# Reading substitutions in a nanobody against a DUF1858 domain-containing protein

The target is a DUF1858 domain-containing protein from Bacteria candidate phyla.

Target sequence: MEKISKDMHVEAVLTEYPGLTKVFIELGLPCLVCGQSYWGTIADLAEKHHVNVDTLIDKLNEELRKVNEKL

Starting nanobody (VHH), numbered sequentially along the chain: QVQLVESGGGLVQAGGSLRLSCAASGFTFNIYSMRWYRQAPGKEREWVAAIIFKYGDTYYADSVKGRFTISRDNAKNTVYLQMNSLKPEDTAVYYCNVLTIRSLYSAEQYWGQGTQVTVSA

Modelled complex:
């Protein structure tokens, strides 16, 4: 099972795991709210919006584990 | 060979309408999204609208929401931007953008040459 890492592209992660969109929204990251083609990694997005990347990654992987537990 | 061809720009009076087209060809990878950006003279390029190919979801910048509609012709890899209730502030060069994704670590953007839209008072 692959864990989400900060070097992954935001758009690719949300394509593979659409249920993770709510994590970005909960942390105030507008990458999907505006439909912008944010070109960059999770780390780039977090830095741009002054969000702690480790917190973001922890929450993304927590949510991913919830999805996997239902399978 | 990857190609993006915009068309449909022109001169229109305020309150009028235009429909832009962007035809994508030569892509051998999954297209994640097609997008429209615009750049007015002396300003930075700004995002306008996007359509996500997998689910068909559409998104708009606040400045165009309710006036512009992005749509897709699945058979032709062609995206349209229907622009209604045009304002002089919409005057810009409009660019088509394609985002492709190969893996969680690999994505690429492609840009068209742009099409001019001019809205007169």
């Amino acid at each position: 099972m692959e864990k989400i890492s900060k070097d992954m592209h935001v758009e690719a992660v949300l394509t593979e795991y659409p249920g993770l969109t709510k994590v970005f929204i909960e942390l105030g990251l507008p990458c999907l709210v505006c439909g912008q083609s944010y070109w960059g990694t999770i780390a780039d997005l977090a830095e741009k919006h002054h969000v702690n990347v480790d917190t973001l990654i922890d929450k993304l992987n927590e949510e991913l584990r919830k999805v996997n537990e239902k399978l | 060979q990857v190609q993006l061809v915009e068309s449909g720009g022109g001169l229109v009076q305020a309150g009028g309408s235009l429909r832009l087209s962007c035809a994508a060809s030569g892509f051998t990878f999954n297209i994640y999204s097609m997008r429209w950006y615009r750049q007015a003279p002396g300003k930075e390029r700004e995002w306008v609208a996007a359509i996500i190919f997998k689910y068909g979801d559409t998104y708009y910048a606040d400045s165009v929401k309710g006036r512009f509609t992005i749509s897709r012709d699945n058979a032709k890899n062609t995206v349209y931007l229907q622009m209604n209730s045009l304002k002089p502030e919409d005057t810009a060069v409009y660019y088509c953008n394609v985002l492709t994704i190969r893996s969680l670590y690999s994505a690429e953007q492609y840009w068209g040459q742009g099409t001019q839209v001019t809205v007169s008072a």

Nothing here was tested at the bench: the structures, and every effect on binding, are a model's predictions.

## 1. S33→T, R35→L, I52→Y and I101→P

This variant makes four substitutions in the starting nanobody: S33→T and R35→L in CDR1, I52→Y in CDR2 and I101→P in CDR3. Together they are predicted to be beneficial, and all four are carried forward.

Before the change, S33 and I52 have no steady contact with the target, and R35 only grazes target E11 and S37. Afterwards, T33 hydrogen-bonds to target T15, and Y52 lies against target L14, T15 and P18. L35 gives up the arginine's weak contacts, while P101 trades target E11 for T15 and keeps A12. The whole binder also shifts on the target, and I31 now reaches T15 and E16. A likely reason for the gain is the large aromatic ring at 52, which covers surface the isoleucine left untouched, but the four changes arrive together and none can be credited alone.

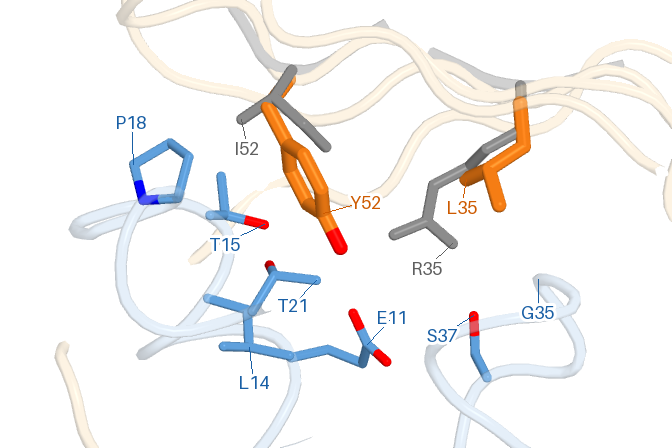
Close-up of I52→Y and R35→L, with the old binder laid onto the new pose: old side chains are gray, new ones orange, and target residues, including L14, T15 and P18, blue. In every panel, a dashed line is a polar contact in that particular model; the description keeps to bonds found in a majority of the models.

## 2. Y59→F

This variant makes one substitution in CDR2, Y59→F, and is neutral by the calculation. The best design so far keeps Y59.

The two side chains differ by a single hydroxyl group. Y59 rests against target T21, whereas F59 rests against target V33. Elsewhere, I31 loses its contact with target E16 and L104 loses one with Y17. The even result suggests that an aromatic ring is what matters at 59 and that the hydroxyl adds little.

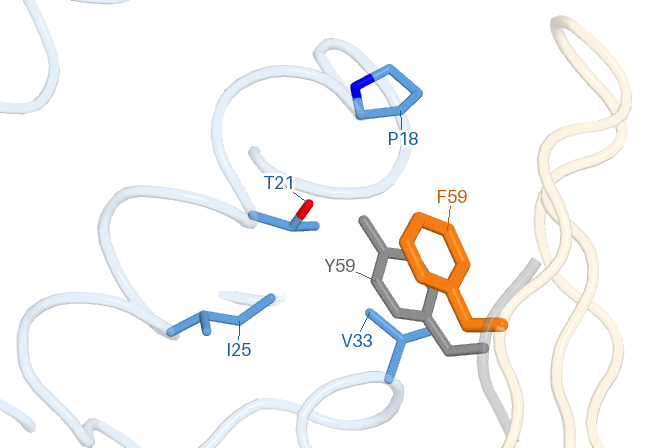
Close-up of Y59→F, with target residues P18, T21, I25 and V33.

## 3. I31→T, Y52→M, K54→R and S106→Y

Four substitutions are made here: I31→T in CDR1, Y52→M and K54→R in CDR2, and S106→Y in CDR3. The variant is inferior by the score, so none of them is kept.

I31 sits against target T15 and E16, and the smaller, more polar T31 hardly touches either. M52 still meets target P18 and gains V33, but loses L14 and T15. R54 preserves the salt bridge with target E16 and the hydrogen bond to that residue's backbone, yet no longer lies against P18. Y106, though far larger than serine, makes no more of target H9 and A12 than S106 did. The loss probably reflects reduced nonpolar contact at 31 and 52, although the variant cannot separate the four changes.

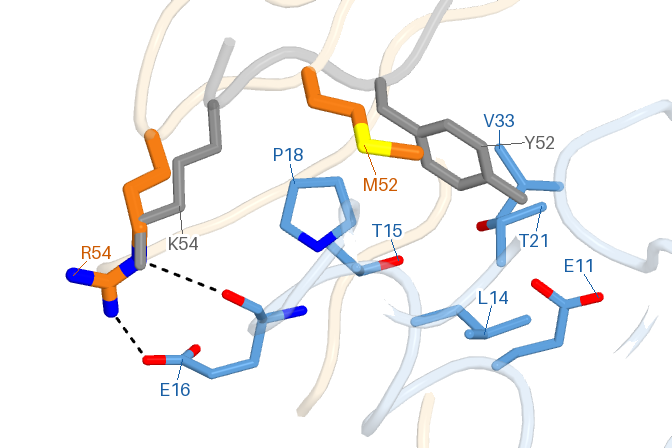
Close-up of Y52→M and K54→R, with target residues including L14, T15, E16, P18 and V33.

## 4. T33→I

Here a single CDR1 substitution, T33→I, is tried on the best design so far. It is disfavored by the calculation, and T33 stays.

T33 hydrogen-bonds to target T15. Isoleucine has no polar group in its side chain, so that bond disappears, and I33 settles against target L32 instead. The surroundings move too: I31 loses both T15 and E16, while Y32 picks up T15 and W47 exchanges V33 for L32. The new greasy contact apparently does not repay the lost hydrogen bond and the disturbed neighbors.

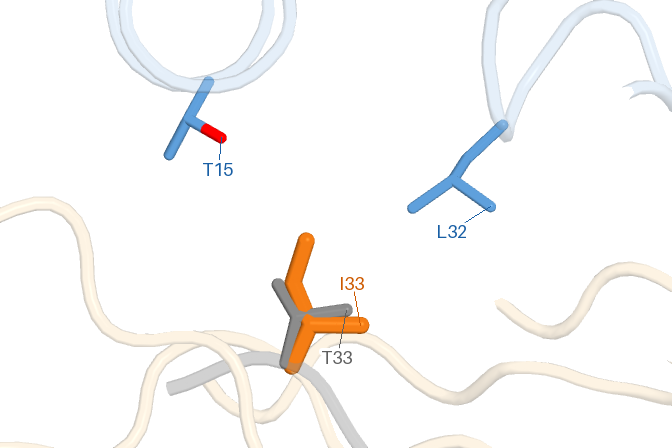
Close-up of T33→I, with the old binder laid onto the new pose and target residues T15 and L32.

## 5. Y105→L

This variant changes one CDR3 residue, Y105→L, and a loss is predicted. Y105 remains in the best design so far.

Y105 lies across target D7 and M8. L105 keeps M8 but no longer reaches D7, and no other contact changes. Leucine is nonpolar and suits a methionine well enough, but it is smaller than tyrosine and has no polar group to offer near an acidic residue. That is a plausible reason for the drop.

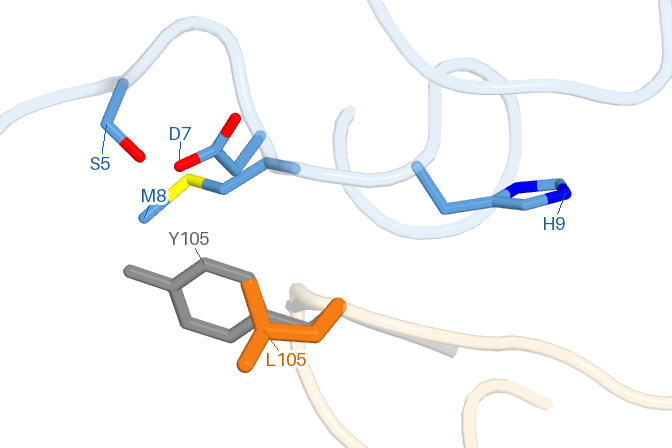
Close-up of Y105→L, with target residues S5, D7, M8 and H9.

## 6. L104→F

The substitution is L104→F, again in CDR3, and it is predicted to be strongly deleterious. L104 is retained.

On paper the contacts look no poorer. L104 sits among target M8, V13, E16 and Y17, and its backbone hydrogen-bonds with the backbone of target H9. F104 keeps all of this and adds target E2. What goes missing is elsewhere: I31, in CDR1, loses T15 and E16. One inference is that the bulkier ring crowds a site that leucine fills well, at the expense of the CDR1 contacts. The lesson is that a longer contact list does not guarantee a better predicted binder.

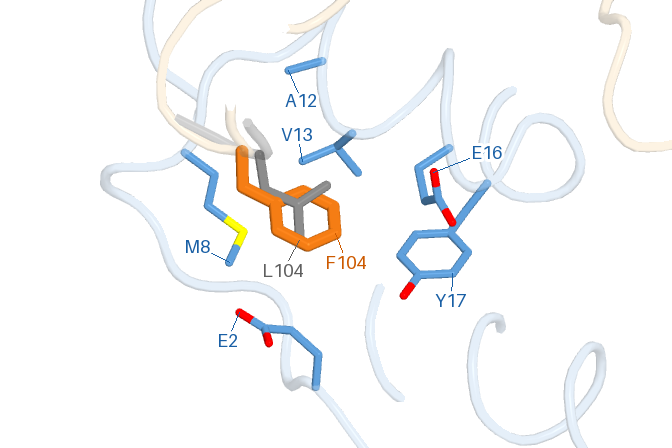
Close-up of L104→F, with target residues E2, M8, A12, V13, E16 and Y17.

## 7. P101→I

P101→I restores the starting design's isoleucine at this CDR3 position while leaving the other accepted changes in place. The variant is inferior by the score, and P101 stays.

P101 touches target A12 and T15, whereas I101 touches only A12. Y32 gains T15 and A107 gains H9, but I31 again loses T15 and E16. This is a useful check on the first variant, where proline arrived in company: with its partners present, proline is now favored over isoleucine in its own right. Proline's rigidity may help hold the loop in a suitable shape, though the contacts alone cannot show that.

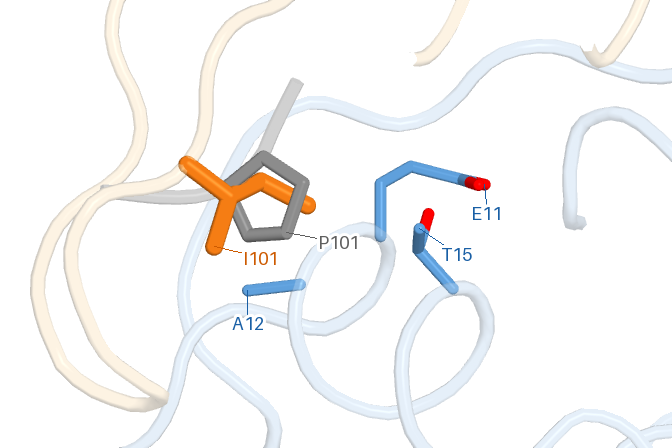
Close-up of P101→I, with target residues E11, A12 and T15.

## 8. T33→S, L35→R, Y105→K and A107→I

This variant combines T33→S and L35→R in CDR1 with Y105→K and A107→I in CDR3. It is heavily disfavored by the calculation, and the best design so far is unchanged.

The model finds no placement on the target that it trusts, so there are no new contacts to interpret. What is put at risk is clear from the design before the change: T33's hydrogen bond to target T15, Y105's contact with D7 and M8, and A107's contact with W39. L35 has no steady contact at this stage. Replacing a nonpolar leucine with a charged arginine and an aromatic tyrosine with lysine may both hurt, but the blame cannot be divided.

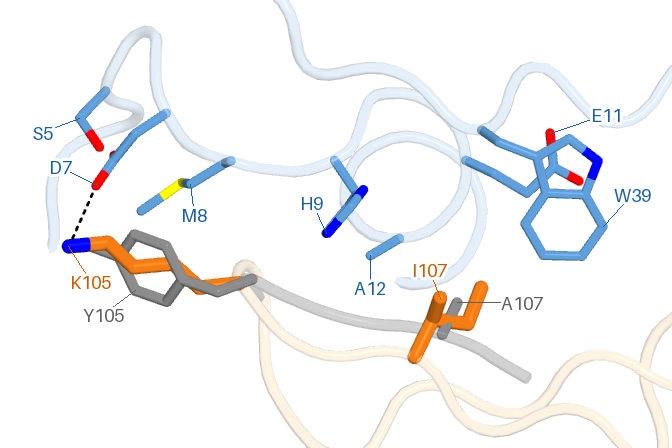
Close-up of Y105→K and A107→I, with target residues including D7, M8, H9, A12 and W39.

## 9. F29→S

One CDR1 residue changes here, F29→S, and the substitution is predicted to be beneficial. S29 joins the best design so far.

Neither F29 nor S29 has a steady contact with the target, so the interface does not explain the gain. Serine is small and polar where phenylalanine is large and greasy, which may suit a position away from the target better, but that is only a guess.

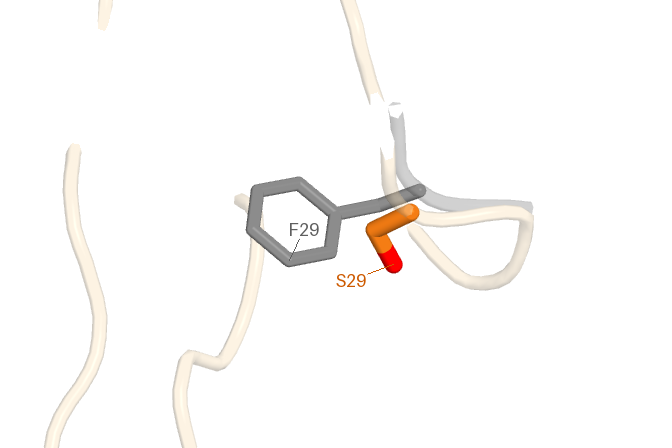
Close-up of F29→S, where no target residue is close enough to be drawn.

## 10. Y52→M, K54→I, P101→T and Y105→M

The four substitutions are Y52→M and K54→I in CDR2, and P101→T and Y105→M in CDR3. A large loss is predicted, and all four are dropped.

In the best design so far, Y52 covers target L14, T15, P18 and V33 and hydrogen-bonds to T21. M52 retains only P18 and V33. K54 forms a salt bridge with target E16, hydrogen-bonds to its backbone and touches P18, while I54 has no steady contact at all. T101 and M105 keep the contacts of the residues they replace, yet T33 loses its hydrogen bond to T15. The likeliest weakness is at 54, where an uncharged side chain cannot pair with the acidic E16, but the changes are not tested separately.

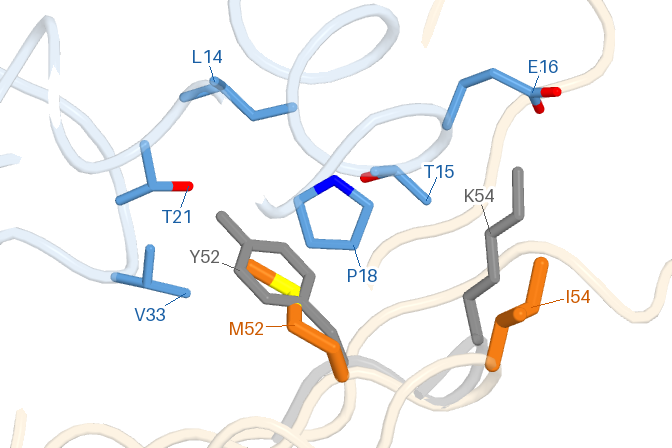
Close-up of Y52→M and K54→I, with target residues L14, T15, E16, P18, T21 and V33.

## 11. T100→V

This variant carries a single CDR3 substitution, T100→V. It is superior by the score, and V100 is carried forward.

As with position 29, neither the old nor the new side chain has a steady contact with the target. The one recorded difference lies in CDR2, where Y52 now also rests against target T21. Valine is close to threonine in size but lacks its hydroxyl, so it may simply suit the loop's own surroundings better. The contacts do not settle the matter.

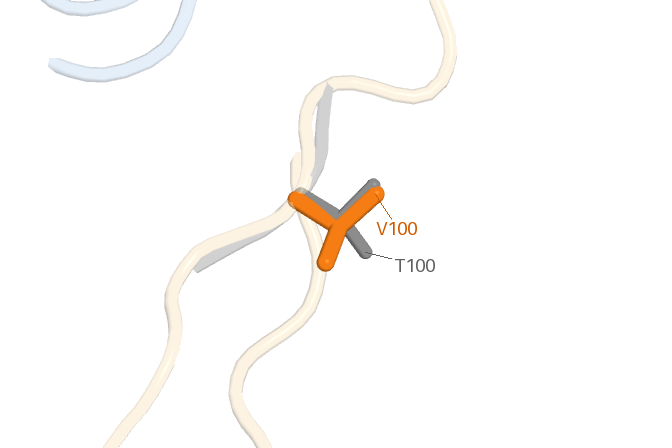
Close-up of T100→V, where no target residue is close enough to be drawn.

## 12. Y55→G, P101→I, Y105→K and A107→P

Y55→G in CDR2 is combined with P101→I, Y105→K and A107→P in CDR3. The combination is predicted to be far worse than the best design so far, which stands.

Y55 lies on target P18, and G55, with no side chain, leaves that proline uncovered. I101 keeps A12 and T15 this time. K105 holds D7 and M8 and even adds a salt bridge with D7, and P107 gains H9. Against these, I31 loses E16, A50 loses V33, and Y52 loses its hydrogen bond to T21. The bare glycine is a reasonable suspect, but the variant does not isolate it. It does show that a new salt bridge is not enough to rescue the group.

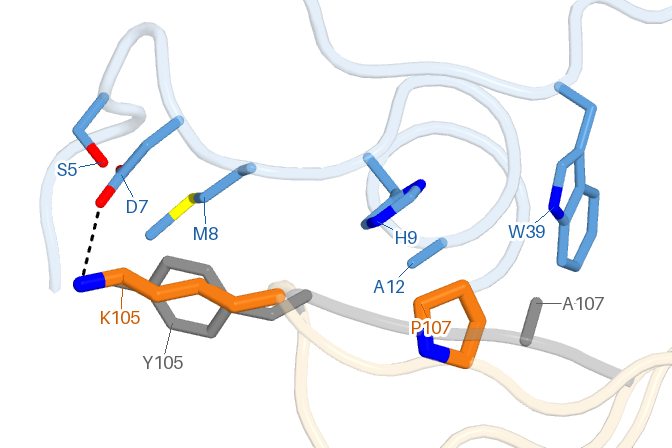
Close-up of Y105→K and A107→P, with target residues S5, D7, M8, H9, A12 and W39.

## 13. L35→R, D57→E, Y59→R and L104→S

The substitutions are L35→R in CDR1, D57→E and Y59→R in CDR2, and L104→S in CDR3. They are strongly deleterious by prediction, and none is kept.

Once more the model cannot settle on a believable pose. Before the change, L35 touches target L32, Y59 lies against T21 and V33, and L104 occupies the patch formed by M8, V13, E16 and Y17, while D57 merely brushes P18. Three nonpolar or aromatic side chains thus become charged or polar where the target offers largely nonpolar surface. That probably costs a good deal, though the share of each is unknown.

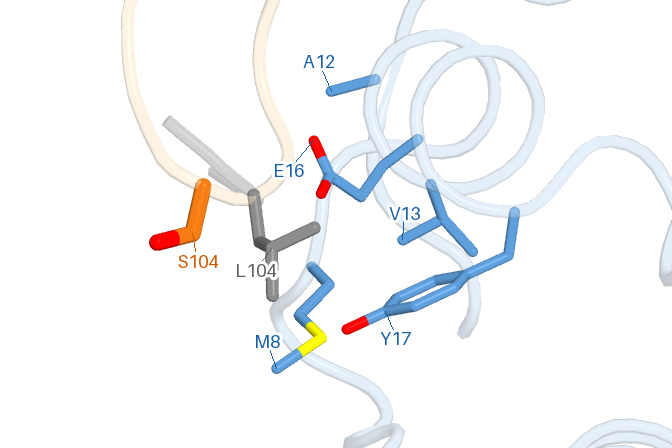
Close-up of L104→S, with the variant laid onto the earlier design's pose and target residues M8, A12, V13, E16 and Y17.

## 14. Y32→H

A single CDR1 substitution, Y32→H, is made, and the predicted loss is large. Y32 remains.

Y32 makes only slight contact with target T15, and H32 actually makes a firmer one. Around it, however, I31 loses T15 and E16, and W47 loses C34. Histidine is smaller and more polar than tyrosine, so it may support the neighboring residues less well. The direct contact does not explain the size of the drop.

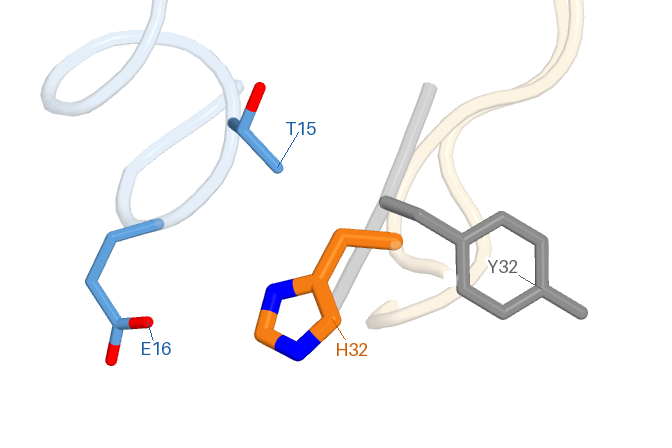
Close-up of Y32→H, with target residues T15 and E16.

## 15. A107→Y

This variant makes the CDR3 substitution A107→Y. It is heavily disfavored by the calculation, and A107 stays.

The small A107 fits against target A12 and W39. Y107 keeps both and adds H9, but Y52 loses its contact with T21 along with the hydrogen bond there, and L99 loses L32. Tyrosine's bulk probably forces adjustments that cost more than the extra contact returns.

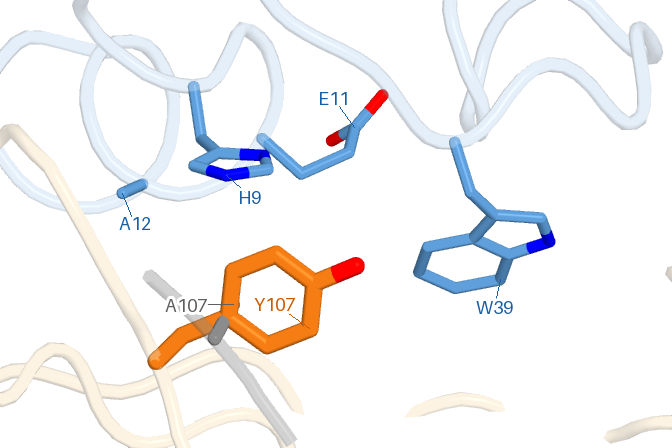
Close-up of A107→Y, with target residues H9, E11, A12 and W39.

## 16. Y32→L, T33→S, P101→A and A107→I

Y32→L and T33→S in CDR1 are joined by P101→A and A107→I in CDR3. The variant is far inferior by the score, and the best design so far is unchanged.

No trustworthy pose emerges, so the new side chains cannot be read one by one. The design being altered has T33 hydrogen-bonded to target T15, P101 against A12 and T15, and A107 against A12 and W39. Disturbing all of these at once, and removing the aromatic ring at 32, may be too much, but no single change can be blamed.

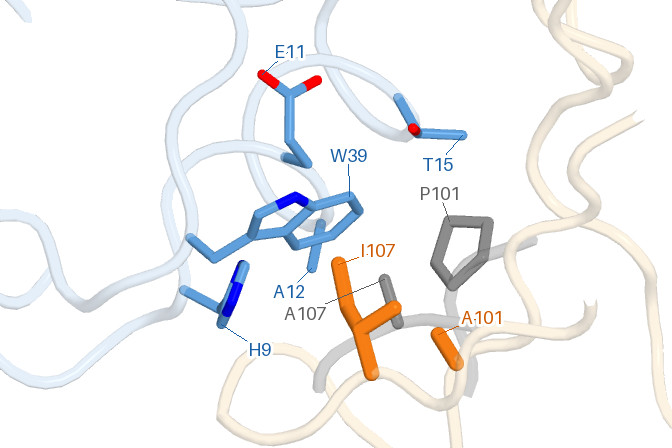
Close-up of A107→I and P101→A, with target residues H9, E11, A12, T15 and W39.

## The best design overall

The best design is the one reached with T100→V. It carries T33, L35, Y52 and P101 from the first variant, then S29 and V100, and is predicted to be far better than the starting nanobody.

Final sequence: QVQLVESGGGLVQAGGSLRLSCAASGFTSNIYTMLWYRQAPGKEREWVAAIYFKYGDTYYADSVKGRFTISRDNAKNTVYLQMNSLKPEDTAVYYCNVLVPRSLYSAEQYWGQGTQVTVSA

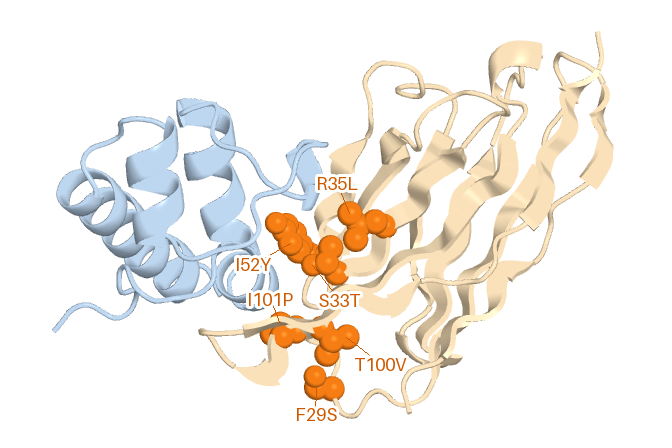
The whole final complex, with the target in pale blue, the binder in pale orange, and the side chains that differ from the start as orange spheres.

## What this target wants from a binder

The predictions favor a broad, mostly nonpolar interface with a few well-placed polar contacts. In CDR2, they favor a large aromatic at 52, over target L14, T15, P18, T21 and V33; methionine appears there only in losing groups. Position 59 accepts tyrosine or phenylalanine equally. Tyrosine at 55 covers P18, and its loss to glycine is seen only in a group.

Charge is useful opposite target E16, where K54 forms a salt bridge. Arginine keeps that bridge and isoleucine does not, but both were tried only alongside other changes. In CDR1, threonine at 33 is favored over isoleucine, consistent with its hydrogen bond to T15, and tyrosine at 32 over histidine. Leucine at 35 belongs to the better designs, and arginine there only to poorer ones.

In CDR3, size matters. The predictions favor leucine at 104 over phenylalanine, alanine at 107 over tyrosine, proline at 101 over isoleucine, and tyrosine at 105 over leucine. Lysine at 105 can pair with D7, but it has appeared only in losing groups.

The things to avoid are bulk at 104 and 107, and swaps that add a contact while disturbing I31 or Y52. Positions 29 and 100 are a reminder that residues without target contact can still shift the prediction, for reasons the interface does not reveal.